The target is a GntR family transcriptional regulator, one of a widespread group of bacterial proteins that control gene expression.

Target sequence: MTSNADQSTPIARRKPGVRRSGATDRVTDALREAIVSLELPPGAMLDKAVLTARFGVSRFPISEALNRLKAEGLVEVRPQSGSRVSLLRLADVHENLFLRRALEAEVVETLAGGDNAGLIAELKRNLRYQKAAVDADDRQGFHRLDIAFHGMLVSAVSYPRVHATVEHAWLALDRVRRLLGSPRRLALTFDEHVRVVDALETGDPQEVRAAMVAHLDAVTAELEAFSQDHPDVFADSQA

The starting design is a 68-residue minibinder: MLYIRLYRALYRAKTPEEFERGVERFVREARREGVSDREIRRTLRKMLRASMFFGFSPEAEEILRRFI

The site on the target includes a hydrophobic patch formed by Ala30, Leu31, Ala34, Leu40 and Phe55, bordered by the charged Glu39 and Arg54. It also takes in a loop around Pro41, a nonpolar surface at Leu38 and Leu179, and the charges of Asp137, Arg139 and Asp232.

Each candidate adds one or more binder mutations to the best design so far. All structures and binding changes here come from computation, and none has been measured.

Is predicted binding weaker or stronger with arginine 8 to histidine and lysine 46 to asparagine? Much weaker. Arg8, in the binder's first helix, forms a salt bridge with target Asp232, which histidine hardly reaches. Lys46, in the third helix, hydrogen bonds to the backbone of target Ser37 and rests against target Glu39, while asparagine finds no steady partner. Both replacements may be too short, though their effects cannot be separated.

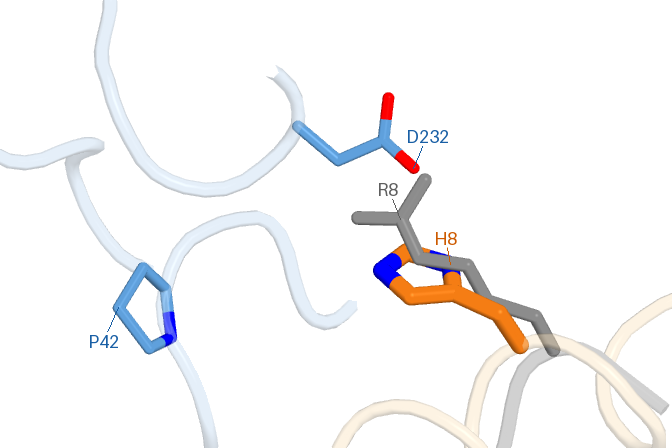
Arginine 8 to histidine near target Pro42 and Asp232, with the old side chain gray, the new one orange and target residues blue. Only one of the repeated predictions is pictured each time, with dashes for its possible hydrogen bonds; the description keeps to bonds found in a majority of the models.

Which direction does modelled binding move with tyrosine 3 to alanine and methionine 52 to leucine? Sharply downward. Binder Tyr3 lies against target Leu38 and Glu39 and hydrogen bonds to the latter's backbone, whereas alanine only grazes that loop. Binder Leu52 keeps methionine's contact with target Arg54 but loses target Phe55. Thinner packing in either place could explain the drop.

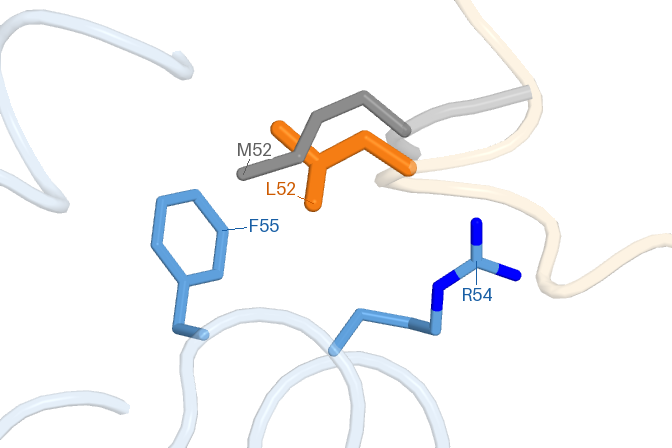
Methionine 52 to leucine beside target Arg54 and Phe55.

How would you describe the impact of phenylalanine 53 to leucine and glycine 55 to phenylalanine on predicted binding? Strongly negative, most likely. Binder Phe53 covers the target's hydrophobic patch, and binder Gly55 sits in a loop skimming target Val50 and Arg54. The candidate cannot be placed reliably on the target, so its new contacts are unknown. Underfilling the patch and crowding the loop are both plausible causes.

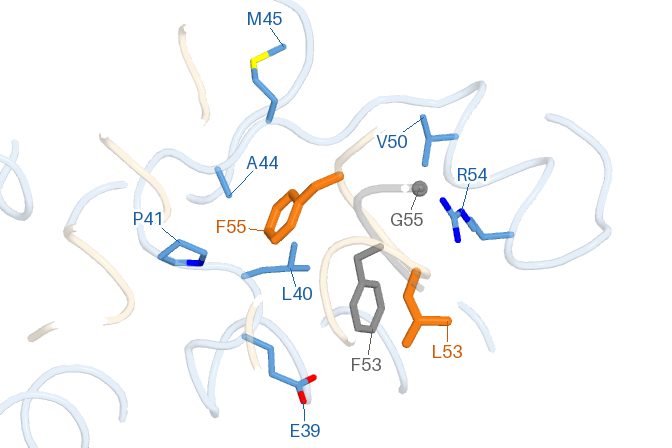
Phenylalanine 53 to leucine and glycine 55 to phenylalanine, with target residues including Leu40, Val50 and Arg54.

Should we expect a weaker or stronger binder with serine 51 to aspartate? Weaker, by prediction. Ser51, in the binder's third helix, only brushes target Arg54, and aspartate gains a salt bridge and a backbone hydrogen bond there. However, binder Glu61 loses its own bridge to that arginine, and binder Met1 slips off target Leu179. The new charge pair may simply displace an existing one.

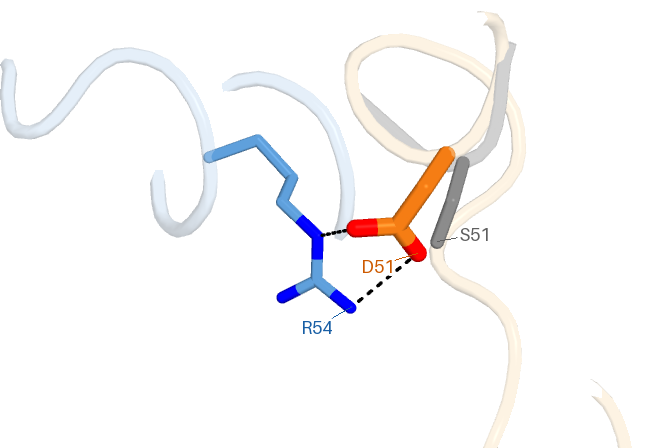
Serine 51 to aspartate next to target Arg54.

Which way does computed binding move with lysine 46 to methionine? Upward. The binder gives up its hydrogen bond to target Ser37, but methionine lies against both Leu38 and Glu39 of the target, and binder Phe53 gains contact with target Leu51. A long, flexible, nonpolar side chain seems to suit this loop better than a charged one. Met46 is carried forward.

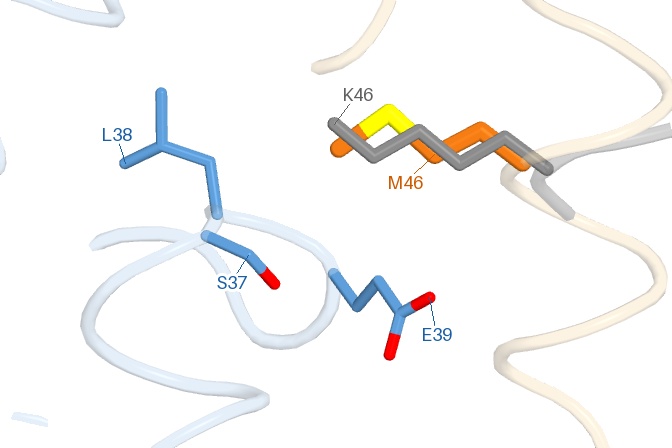
Lysine 46 to methionine alongside target Ser37, Leu38 and Glu39.

What impact on binding is predicted for glutamate 39 to aspartate? Negative, most likely. The binder's own Glu39, in the third helix, forms a salt bridge with target Arg139 despite the like charge of target Asp137 nearby. Aspartate keeps the charge but is one carbon shorter and holds no lasting contact, which suggests that reach matters here.

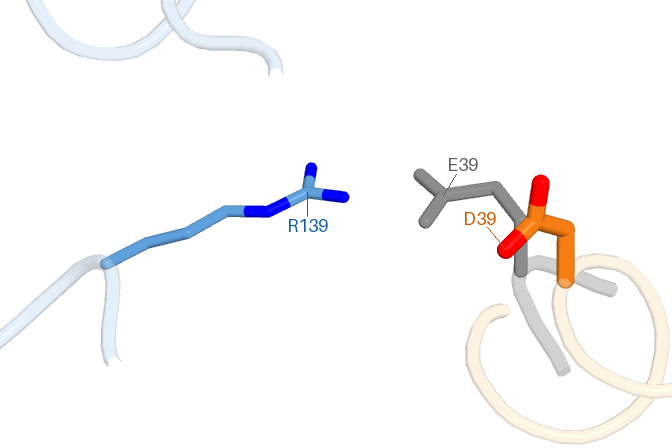
Glutamate 39 to aspartate near target Arg139.

Weaker or stronger: the binder with methionine 1 to isoleucine, arginine 49 to glutamine and serine 51 to alanine? Much weaker, the prediction says. In the best design so far, Met1 touches target Leu38 and Leu179, Arg49 pairs with target Glu39, and Ser51 hydrogen bonds to target Arg54. The mutations add branching and remove a charge and a hydroxyl. No dependable bound arrangement emerges, so contacts cannot show which matters most.

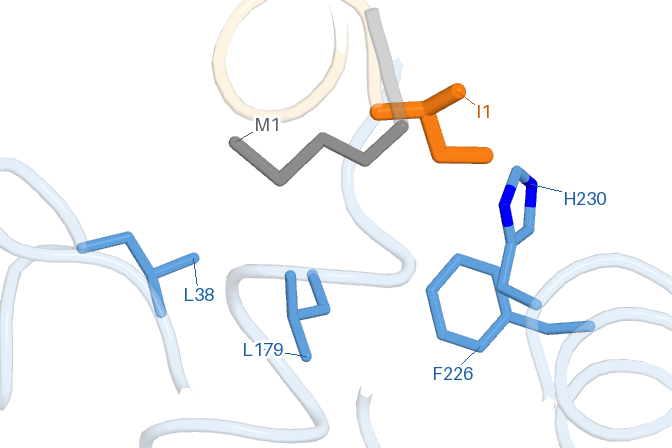
Methionine 1 to isoleucine among target Leu38, Leu179, Phe226 and His230.

Where does predicted binding go with arginine 38 to serine and glutamate 39 to glycine? Downward. Binder position 38 has no steady partner before or after. Glycine removes the salt bridge to target Arg139, and binder Arg42 loses a hydrogen bond to the backbone of target Asp137. The missing bridge echoes the aspartate result, and glycine may also loosen the helix.

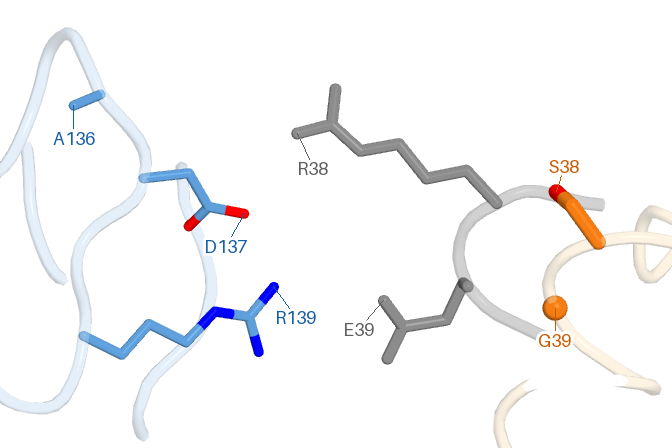
Arginine 38 to serine and glutamate 39 to glycine, with target Ala136, Asp137 and Arg139.

How would you describe the modelled impact of arginine 5 to serine, threonine 43 to serine and methionine 52 to phenylalanine? Positive, most likely. Binder positions 5 and 43 make no steady contact either way. Binder Phe52 meets target Arg54 and Phe55 as methionine does, perhaps more snugly with its flat ring. Elsewhere, binder Tyr7 gains a hydrogen bond to the backbone of target Met45 and binder Arg38 pairs with target Asp137, though binder Glu61 loses its salt bridge. No single mutation can be credited, and all three are kept.

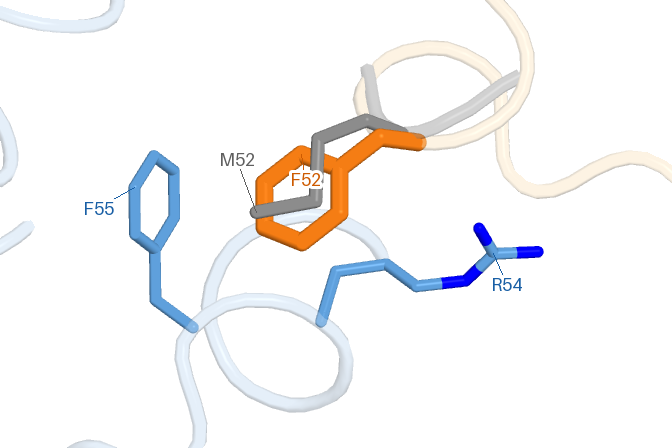
Methionine 52 to phenylalanine beside target Arg54 and Phe55.

Is computed binding weaker or stronger with arginine 38 to glutamine? Neither, as it stays about the same. Arginine forms a salt bridge with target Asp137, while glutamine makes only glancing contact. That bridge appears to be worth little, as is common for charge pairs exposed to water. The best design so far keeps Arg38.

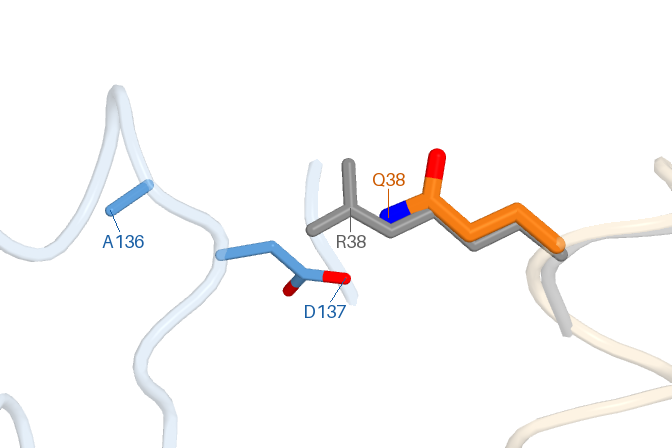
Arginine 38 to glutamine near target Ala136 and Asp137.

Which direction does predicted binding take with methionine 1 to phenylalanine and arginine 42 to tyrosine? Upward. Binder Phe1 retains the contacts with target Leu38 and Leu179 and the backbone hydrogen bond to target His230, and it also reaches target Phe226. Binder Tyr42 gives up a salt bridge to target Asp137 but still leans on target Arg139, now without a like charge. Added aromatic packing and relieved repulsion may both contribute. Both mutations are carried forward.

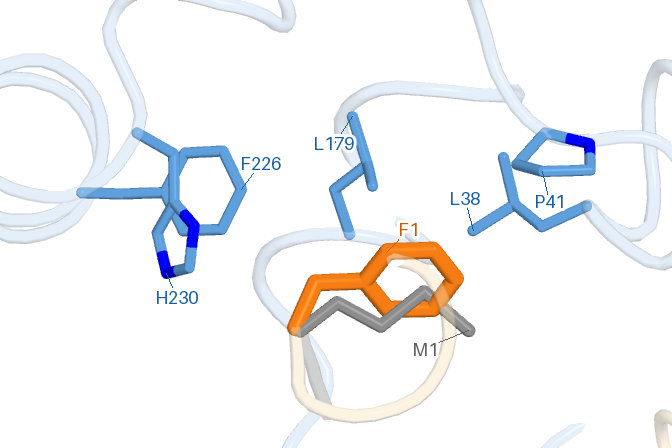
Methionine 1 to phenylalanine among target Leu38, Leu179, Phe226 and His230.

How would you rate the effect of tyrosine 7 to tryptophan and phenylalanine 52 to serine on modelled binding? Negative, most likely. Tryptophan still covers target Pro41 and Ala44 and adds target Gly43, but it lacks tyrosine's hydrogen bond to the backbone of target Met45. Binder Ser52 hydrogen bonds to target Arg54 yet leaves target Phe55, and binder Phe56 loses its backbone bond to the same arginine. The new contacts apparently do not repay these losses.

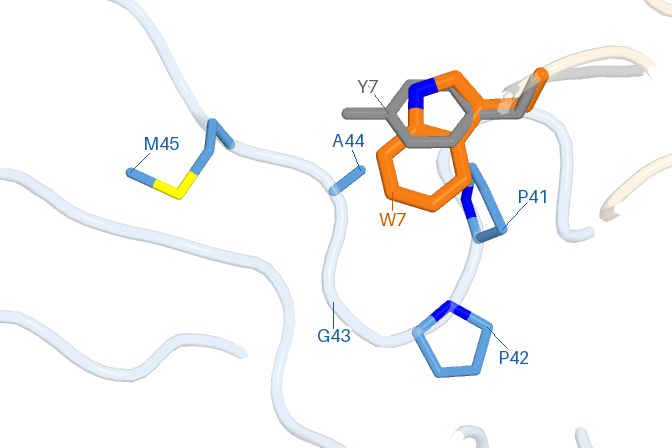
Tyrosine 7 to tryptophan along the target loop from Pro41 to Met45.

Weaker or stronger: the binder with phenylalanine 1 to serine? Weaker, as computed. The ring's contacts with target Leu38, Leu179 and Phe226 disappear, as does the backbone hydrogen bond to target His230, which serine scarcely touches. Because this mutation stands alone, it supports the idea that this surface favors a large nonpolar partner.

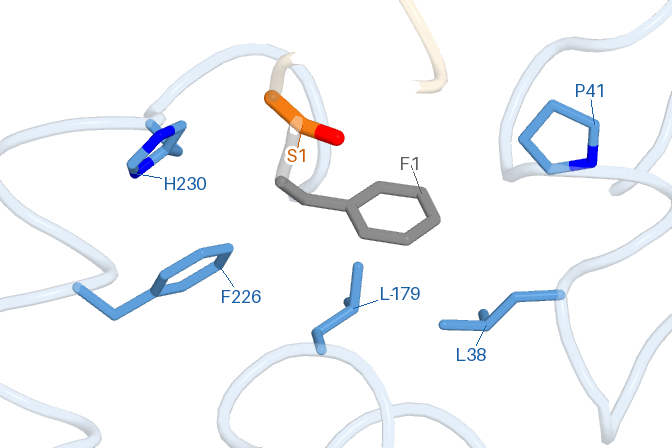
Phenylalanine 1 to serine among target Leu38, Leu179, Phe226 and His230.

Which way does predicted binding shift with serine 51 to histidine? Steeply downward. Serine makes only faint contact with target Arg54, yet with histidine the binder has no trustworthy position on the target. Contacts do not explain this. Since aspartate also fares worse, the spot may have little tolerance for larger side chains.

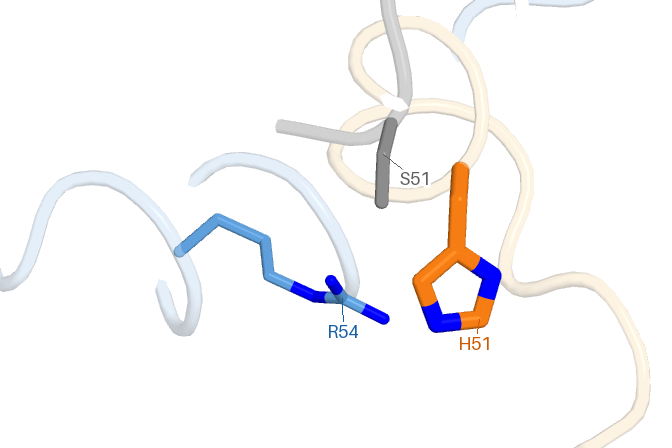
Serine 51 to histidine next to target Arg54.

What is the expected impact on binding of arginine 38 to tyrosine, tyrosine 42 to tryptophan and methionine 46 to isoleucine? Negative, most likely. Binder Tyr38 hydrogen bonds to target Asp137 but loses arginine's contact with target Pro183. Binder Trp42 spans target Asp137 and Arg139, and isoleucine touches target Glu39 just as methionine does. The interface looks no poorer, so the contacts leave this decline unexplained.

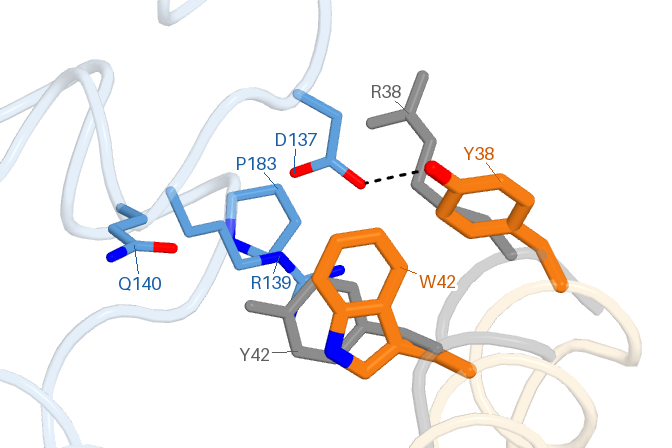
Arginine 38 to tyrosine and tyrosine 42 to tryptophan, with target Asp137, Arg139, Gln140 and Pro183.

Is modelled binding weaker or stronger with alanine 50 to valine? Much weaker. Both side chains sit against target Glu39, and the only contact lost is between binder Glu39 and target Pro183. That hardly accounts for so large a fall. Valine's branched side chain may be too bulky where the third helix approaches the target loop, and it also favors helices less than alanine.

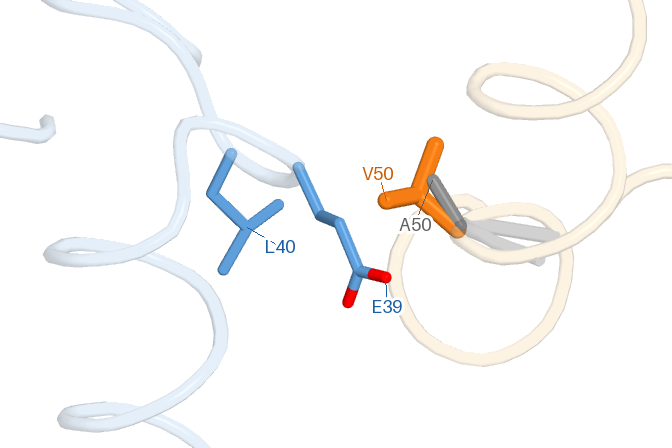
Alanine 50 to valine beside target Glu39 and Leu40.

Which direction does computed binding move with arginine 38 to asparagine, serine 51 to aspartate and phenylalanine 56 to tyrosine? Far downward. Asparagine lets go of target Asp137 and Pro183. Aspartate again pairs with target Arg54, but binder Tyr56 lacks the backbone hydrogen bond to that arginine, and binder Phe1 loses its own to target His230. Aspartate is unfavorable alone in an earlier candidate, and the other losses may compound its cost.

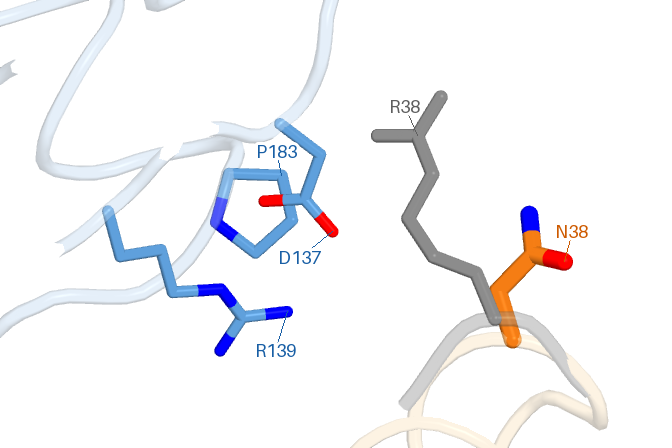
Arginine 38 to asparagine near target Asp137, Arg139 and Pro183.

The best design overall combines methionine 1 to phenylalanine, arginine 5 to serine, arginine 42 to tyrosine, threonine 43 to serine, lysine 46 to methionine and methionine 52 to phenylalanine. It is predicted to bind far better than the starting design, and its interface is modelled with confidence.

Final sequence: FLYISLYRALYRAKTPEEFERGVERFVREARREGVSDREIRYSLRMMLRASFFFGFSPEAEEILRRFI

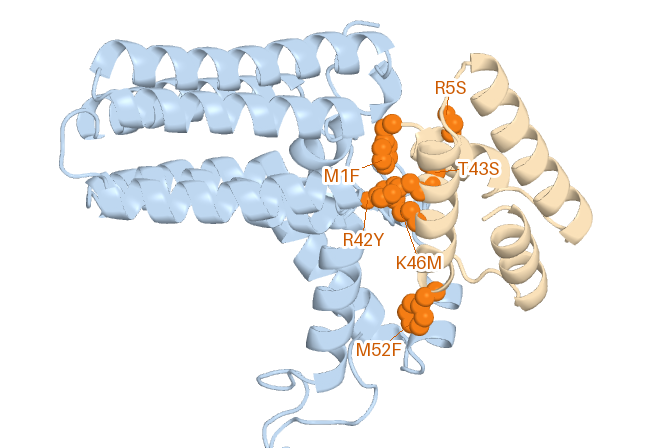
The final complex, with the target pale blue, the binder pale orange and side chains that differ from the start as orange spheres.

The predictions favor a binder that puts aromatic rings on this target's nonpolar surfaces: Phe1 against target Leu38, Leu179 and Phe226, Phe52 against target Arg54 and Phe55, and Phe53 across the hydrophobic patch. Along the target loop from Leu38 to Met45, they favor a flexible, nonpolar Met46 and a small Ala50 on the binder, with Tyr3 and Tyr7 hydrogen bonding to the target backbone. Facing target Arg139, the preferred binder has Glu39, long enough to form a salt bridge, and an uncharged Tyr42. It also keeps Arg8 and Arg49 paired with target Asp232 and Glu39, respectively. The evidence is most direct at binder positions 1, 39, 46, 50 and 51, where single mutations change the outcome.

The predictions argue against shortening the side chains that carry these contacts, enlarging binder Ala50 or replacing binder Ser51. They also caution against valuing a salt bridge for its own sake, since the one at binder position 38 appears dispensable and the one added at position 51 comes with weaker predicted binding.